Designing a nanobody against a DNA polymerase V subunit

The target is the translesion error-prone DNA polymerase V autoproteolytic subunit from Hyphomicrobiales, or possibly one domain of it.

Target sequence: MQVLNVTIGLPTPIPILARSVRAGFPSPADNFIEDEIDLQRLLIANRPATFLVRVAGDSMLLAKLYDGDIAVVDRSLKPRNGDVVVVDVDGERSFKVWRRQGPRVTLHFANPRFPEFQLSPDAVIEVWGVVSGSVNPRRRSE

Starting nanobody, numbered sequentially along the chain: QVQLQESGGGLVQAGGSLRLSCAASGNTDIIWAMGWYRQAPGKEREFVAAITRAGDTDYADSVKGRFTISRDNAKNTVYLQMNSLKPEDTAVYYCASIGLGYWGQGTQVTVSS

Backbone model:
């Protein structure tokens, strides 16, 4: 699992259009700028605890983590039910959905085509961090 | 604790339609996705359809274009609209919380020729 460090650059506000663009039917064509957004501030709340992790495979499709995506992982967060986590199970690191019921923790794939993830009774589970966002890079301009 | 209760199964002629419902109760705040699986006699349980709380859907290839999954968040209920039913759709249909291990008891769907 590839882990990348985060570096903080200068604030880089980028304009956001005032109206949403529909994914299906055409939207009214207007370019009115409502405000600006700095993606660093949007995606990173606790920079010293934040790492980038590349997603491999399709086990987390329903959590909108696709193969080749970059997950933003915050190691200062404690997991809550339904969080996507980076977790070590007996030293093997992966993405899972985290759930706790009383003292019992269970881990799940976010893909119904995967079998139920099995934990041995004596498995060592260590949550490495909580996914707080992701980036799906597309074609870049040249 | 989460309980899932299916309803809407029954007997239908080939080419007909049925709508299954799955009502979730209990601590439903932790359910981020729900779906349907089915099991025909002598076969392994197979995925049919899933929907997330946000409305994203996934379907097995064998049911695409014929089945539609939908969700009423206010009622904590998921629906499976099954159109153009075929005899090979005959199975016990199970509602499930995707990724959390909660299952309903199943409802029988029988499609006669």
């Amino acid at each position: 699992m590839q882990v990348l460090n985060v570096t903080i650059g200068l604030p880089t506000p980028i304009p956001i259009l005032a109206r949403s663009v529909r994914a299906g039917f055409p939207s009214p064509a207007d370019n009115f700028i409502e405000d600006e957004i700095d993606l660093q501030r949007l995606l990173i709340a606790n920079r010293p605890a934040t790492f980038l992790v590349r997603v491999a495979g399709d086990s987390m499709l329903l959590a909108k983590l696709y193969d080749g995506d970059i997950a933003v992982v915050d190691r200062s967060l404690k997991p809550r039910n339904g969080d996507v986590v980076v977790v070590d199970v007996d030293g093997e690191r992966s993405f899972k959905v985290w759930r706790r019921q009383g003292p019992r923790v269970t881990l799940h794939f976010a893909n119904p085509r995967f079998p139920e993830f099995q934990l041995s009774p004596d498995a060592v589970i260590e949550v490495w961090g909580v996914v707080s966002g992701s980036v799906n890079p597309r074609r870049r301009s040249e | 604790q989460v309980q899932l209760q299916e309803s809407g199964g029954g007997l239908v002629q080939a080419g007909g339609s049925l709508r299954l419902s799955c009502a979730a109760s209990g601590n439903t705040d932790i359910i981020w996705a729900m779906g349907w699986y089915r099991q025909a006699p002598g076969k392994e349980r197979e995925f049919v359809a899933a929907i997330t709380r946000a409305g994203d859907t996934d379907y097995a290839d064998s049911v695409k274009g014929r089945f539609t999954i939908s969700r009423d968040n206010a009622k904590n209920t998921v629906y499976l609209q099954m159109n153009s039913l075929k005899p090979e759709d005959t199975a016990v249909y199970y509602c499930a919380s995707i990724g959390l291990g909660y299952w309903g008891q199943g409802t029988q769907v029988t499609v006669s020729s």

All structures and binding outcomes here are computed predictions, and none has been measured experimentally.

Problem: The starting binder is the first parent sequence, and it has no reliable modelled position on the target. Does the variant with I30->E in CDR1, D58->Q in CDR2 and G99->L in CDR3 enhance its binding?

Solution: No, it reduces predicted binding. The variant is no more reliably placed, so contacts cannot explain the decline.

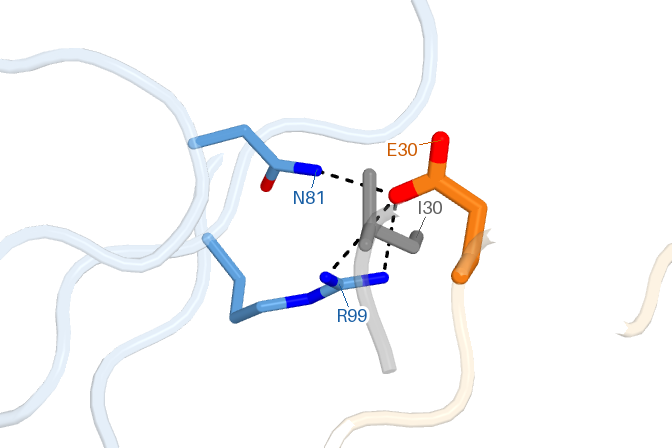
The I30->E change with target N81 and R99, showing the old side chain in gray, the new one in orange and target residues in blue. The close-ups each come from a single predicted structure, whose polar contacts are dashed; the text counts only contacts that most of the models share.

Problem: Rate I98->T with L100->E, at CDR3 positions with no established contacts, as a modification to the parent sequence.

Solution: Harmful, most likely, according to the prediction. Two hydrophobic side chains become polar, but the binding geometry stays too uncertain to say why that hurts.

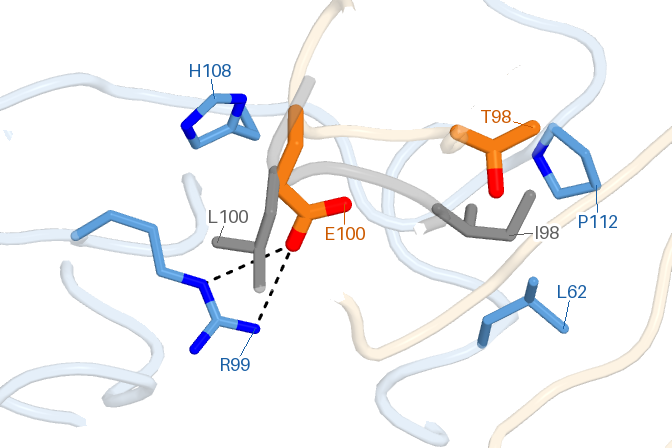
The L100->E and I98->T changes with target L62, R99, H108 and P112.

Problem: What's the binding outcome of A33->Y in CDR1 with Y59->F in CDR2, where neither old residue has a known partner?

Solution: A predicted reduction. One change adds an aromatic ring and the other removes a hydroxyl, with no dependable interface to interpret.

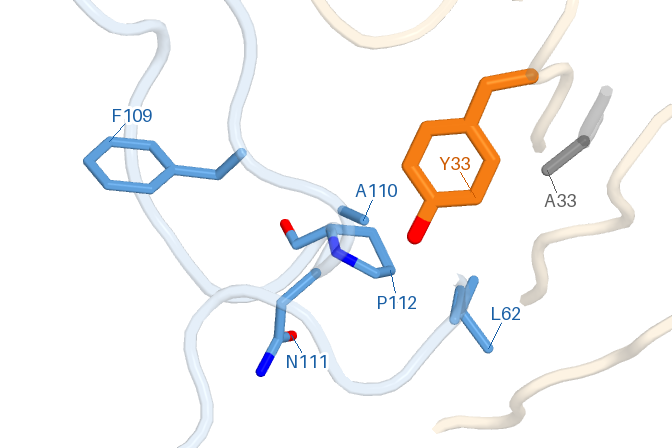
The A33->Y change with target L62, F109, A110, N111 and P112.

Problem: Binder W32 in CDR1 and G101 in CDR3 have no defined contacts. Does the W32->G, G101->D variant enhance binding?

Solution: No, computed binding weakens. The binder loses a large ring and gains a negative charge, but its placement remains unresolved, as does the cause.

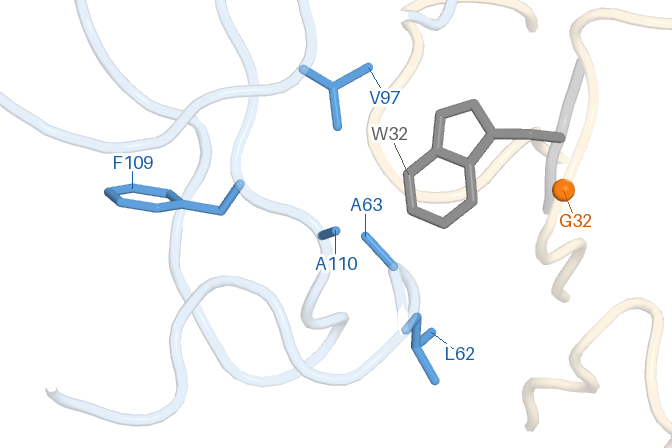
The W32->G change with target L62, A63, V97, F109 and A110.

Problem: Rate W32->M in CDR1 with I98->L in CDR3, again without trustworthy contacts for the old residues.

Solution: Probably harmful, by prediction. Both positions stay hydrophobic, and no convincing complex emerges to account for the drop. The starting design remains the parent sequence.

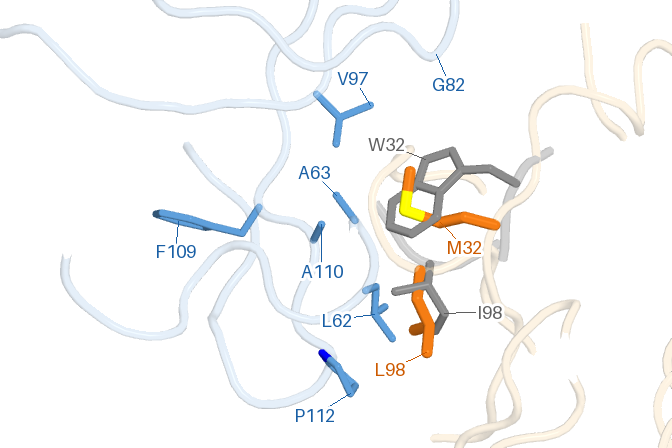
The W32->M and I98->L changes with target residues including L62, V97 and P112.

Problem: What's the binding outcome of D56->N in CDR2 with L100->N in CDR3, neither of which has an established partner?

Solution: A predicted improvement, and both changes enter the parent sequence. The binder now adopts a credible position. Its N56 hydrogen-bonds to the backbone of target L62 and to target K64, and also rests against that lysine. Binder N100 only grazes target H108 and E116.

Unlike aspartate, asparagine can donate a side-chain hydrogen bond, which may suit this target loop. Because the changes come together, neither can take sole credit.

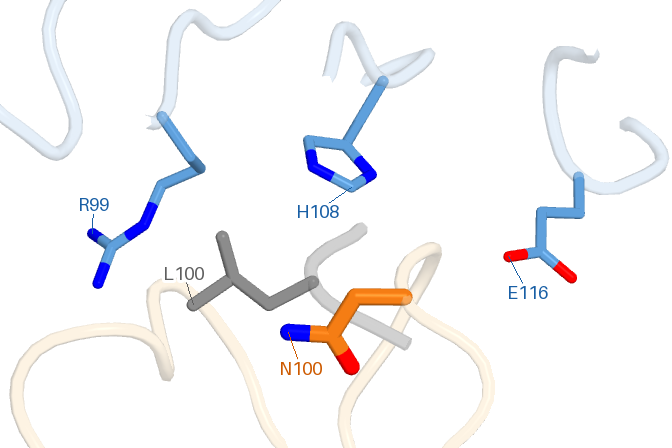
The L100->N change with target R99, H108 and E116.

Problem: In CDR2, A54 has no steady contact and T57 brushes target L62, while N100 in CDR3 grazes target H108 and E116. Does the A54->S, T57->I, N100->I variant enhance binding?

Solution: Yes, it enhances predicted binding, and all three changes are carried forward. Binder S54 still lacks a steady partner and I57 still only brushes target L62, but I100 now sits against target H108. A branched hydrocarbon may cover the histidine ring better than an amide does, although the change is not tested alone.

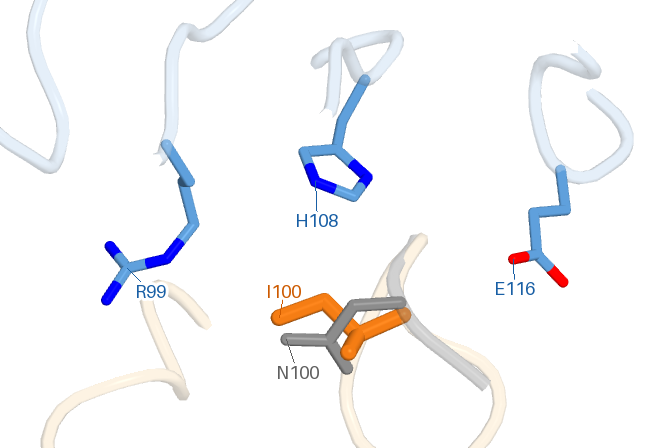
The N100->I change with target R99, H108 and E116.

Problem: In CDR2, A50 lies against target L62 and D58 forms a salt bridge with target R113. In CDR3, I98 rests on target P112. Rate A50->W, D58->W and I98->Y together.

Solution: Very harmful, most likely: the model can no longer place the binder reliably. Three bulky rings may crowd the target's L62 and P112 surface, and tryptophan cannot replace the charge that pairs with target R113.

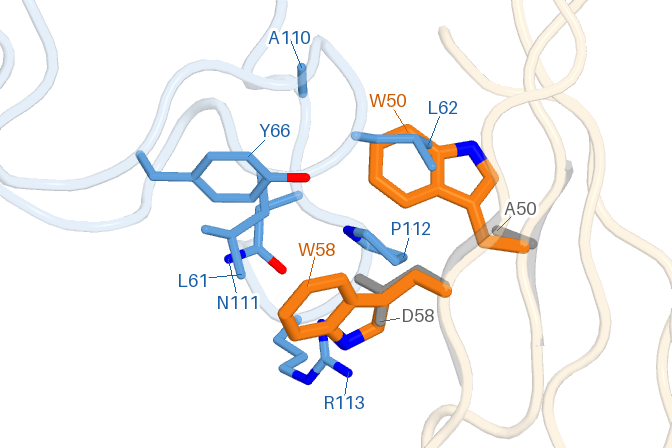
The D58->W and A50->W changes, laid onto the parent sequence's pose, with target residues including L62, P112 and R113.

Problem: Binder D29 in CDR1 hydrogen-bonds through its backbone to target R99. What's the binding outcome of D29->F?

Solution: A large predicted reduction, with no dependable complex left. A backbone bond could in principle survive the swap, so that contact does not explain the loss. Aspartate may help shape the loop, or its charge may suit the nearby target arginine.

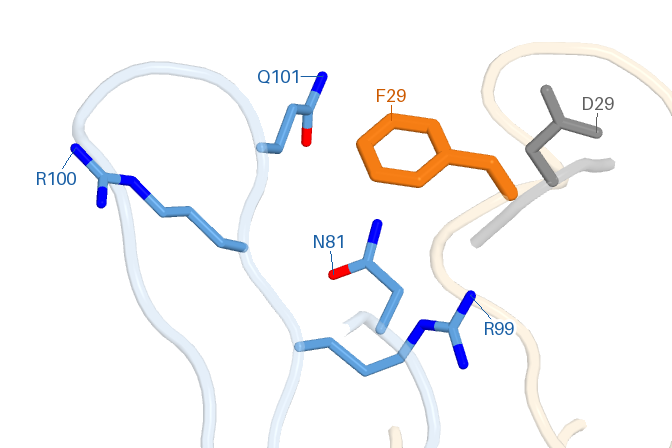
The D29->F change with target N81, R99, R100 and Q101.

Problem: Binder G101 in CDR3 makes only glancing contact with target E116. Does the G101->Y variant enhance binding?

Solution: Yes, it greatly enhances predicted binding and becomes the parent sequence. Binder Y101 hydrogen-bonds to the backbone of target F114, lies against target E116, and bonds to that glutamate through its own backbone. Elsewhere, binder I30 gains contact with target R99, and binder I100 with target E116.

This gain belongs to a single change. Tyrosine probably suits the site because its ring supplies contact surface while its hydroxyl can reach an exposed target backbone.

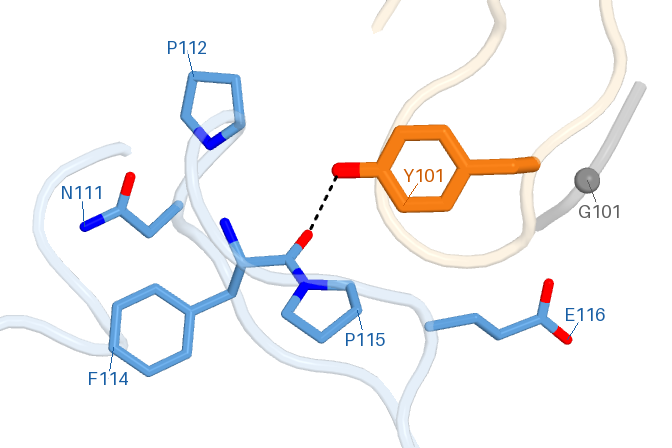
The G101->Y change with target N111, P112, F114, P115 and E116.

Problem: Binder W32 in CDR1 covers target L62, A63, V97, H108 and A110. N56 in CDR2 touches target L62 and K64, bonding to the L62 backbone, and I98 in CDR3 meets target P112. Rate W32->M, N56->W and I98->Q together.

Solution: Severely harmful in the prediction, and the binder's placement becomes uncertain. Methionine probably cannot cover the broad, largely nonpolar patch that tryptophan does. Position 56 also loses its amide and position 98 turns polar, so the blame may be shared.

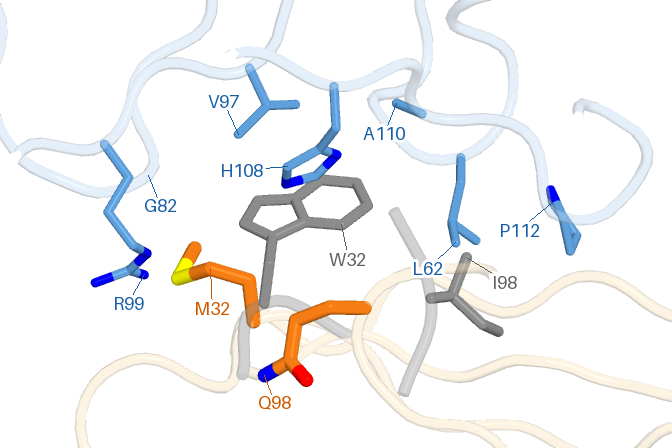
The W32->M and I98->Q changes, laid onto the parent sequence's pose, with target residues including L62, V97, H108 and P112.

Problem: Binder I30 in CDR1 rests on target R99 and Q101. In CDR3, G99 skims target H108, F109 and E116, and I100 lies against target H108 and E116. What's the binding outcome of I30->L, G99->L and I100->T?

Solution: A steep predicted reduction. Binder L30 makes a backbone hydrogen bond to target R99, and T100 shifts onto that same arginine. Binder L99 presses against target V97 and H108, with a backbone bond to the histidine. Binder W32 leaves target H108 and touches and hydrogen-bonds to target G82. Binder D29 loses its bond to target R99, and framework Y37 stops resting on target P112.

The added bulk at binder position 99 may displace its neighbors, though the other changes could contribute. New contacts can come at the expense of existing ones.

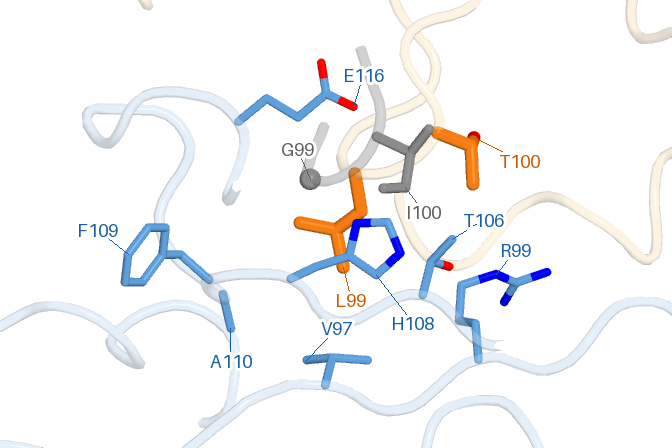
The G99->L and I100->T changes with target residues including V97, R99, H108 and E116.

Problem: In CDR3, I98 rests on target P112, while Y101 bonds to target F114 and E116 and lies against the latter. Does the I98->Y, Y101->H variant enhance binding?

Solution: No, it sharply reduces predicted binding and leaves no well-defined complex. Histidine may be too short to reach the target F114 backbone, and tyrosine may fit poorly against target P112. Their effects cannot be separated.

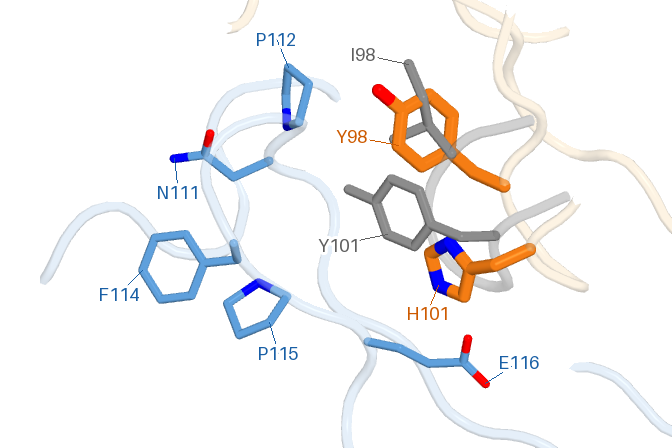
The Y101->H and I98->Y changes, laid onto the parent sequence's pose, with target residues including P112, F114 and E116.

Problem: Binder Y59 in CDR2 makes a backbone hydrogen bond to target R113, and Y101 in CDR3 engages target F114 and E116. Rate Y59->L with Y101->L.

Solution: Strongly harmful, as modelled. Binder L59 keeps its backbone bond, but L101 loses the tyrosine's hydrogen bonds and only brushes target E116. Binder W32 trades target H108 for R99, while binder I30 and Y37 come away from target R99 and P112, respectively. Hydrophobic bulk alone seems insufficient at position 101, although the change at 59 may also matter.

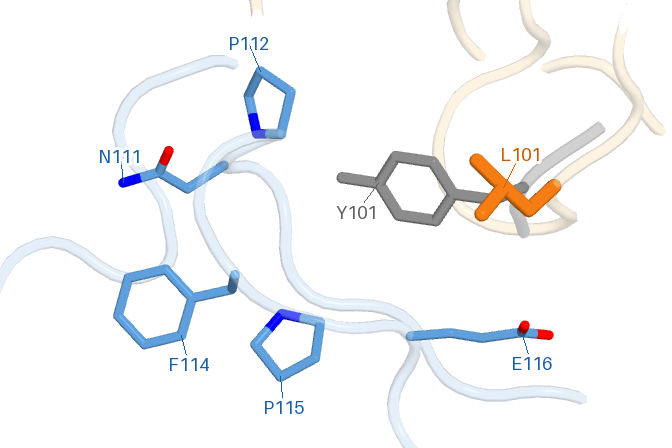
The Y101->L change with target N111, P112, F114, P115 and E116.

Problem: Binder D58 in CDR2 forms a salt bridge with target R113. What's the binding outcome of D58->G?

Solution: A predicted reduction. Binder G58 merely grazes target L62, and the salt bridge is gone. Binder A50 loses contact with target P112, N56 no longer rests on target L62, and Y59 loses its bond to target R113. Binder I100 gains contact with target T106, which does not compensate. The charge pair probably helps hold CDR2 in place, and glycine's flexibility may loosen the loop further.

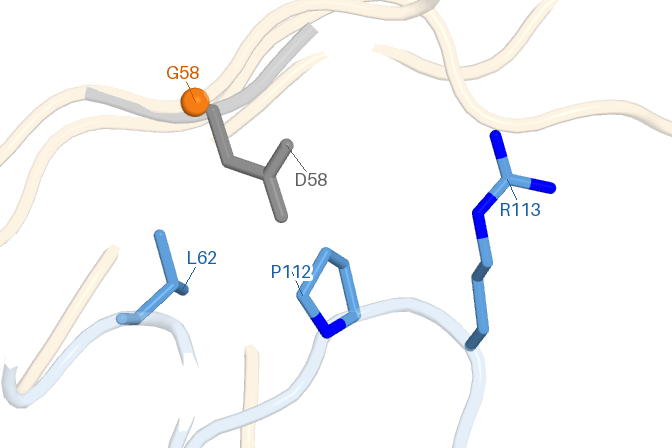
The D58->G change with target L62, P112 and R113.

Problem: Binder Y59 in CDR2 bonds through its backbone to target R113, and G99 in CDR3 skims target H108, F109 and E116. Does the Y59->E, G99->A variant enhance binding?

Solution: No, predicted binding falls substantially. Binder E59 makes only faint contact with target R113, despite their opposite charges. Binder A99 rests on target H108 and forms a backbone bond to it, but binder I30, N56 and I100 no longer lie against target R99, L62 and E116, respectively. Even a methyl group at position 99 may shift the loop, though Y59->E could equally be responsible.

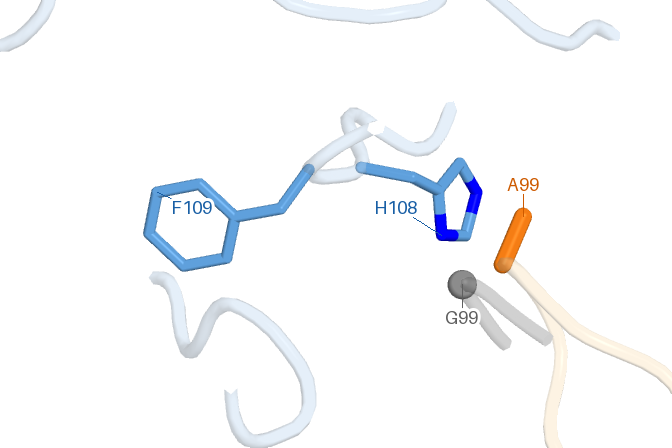
The G99->A change with target H108 and F109.

The best design overall carries A54->S, D56->N, T57->I, L100->I (by way of asparagine) and G101->Y. It has a confidently modelled interface and is predicted to bind far better than the start.

Final sequence: QVQLQESGGGLVQAGGSLRLSCAASGNTDIIWAMGWYRQAPGKEREFVAAITRSGNIDYADSVKGRFTISRDNAKNTVYLQMNSLKPEDTAVYYCASIGIYYWGQGTQVTVSS

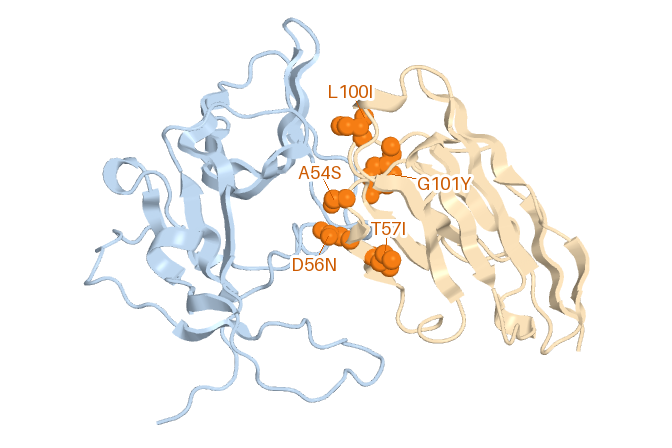
The whole final complex, with the target in pale blue, the binder in pale orange and side chains that differ from the start as orange spheres.

The predictions favor a binder that covers the target's L62 loop, its strand residues V97, R99 and H108, and the loop running through P112 to E116. The best-supported choices, each tested alone, are binder Y101 reaching target F114 and E116, acidic D58 pairing with target R113, and D29 beside target R99.

With less direct evidence, they favor a broad aromatic ring at binder position 32, an amide at 56 for the target L62 backbone, and branched hydrophobic side chains at 30, 98 and 100, against target R99, P112 and H108, respectively. Binder Y37, F47, A50, T52 and Y59 complete the contact around target L62, P112 and R113.

The predictions disfavor phenylalanine at binder position 29, losing the charge at 58, and shrinking Y101. Bulky rings at 50 and 98, replacements for W32 or Y59, and any side chain at 99 also look risky, though these appear only in combination with other changes.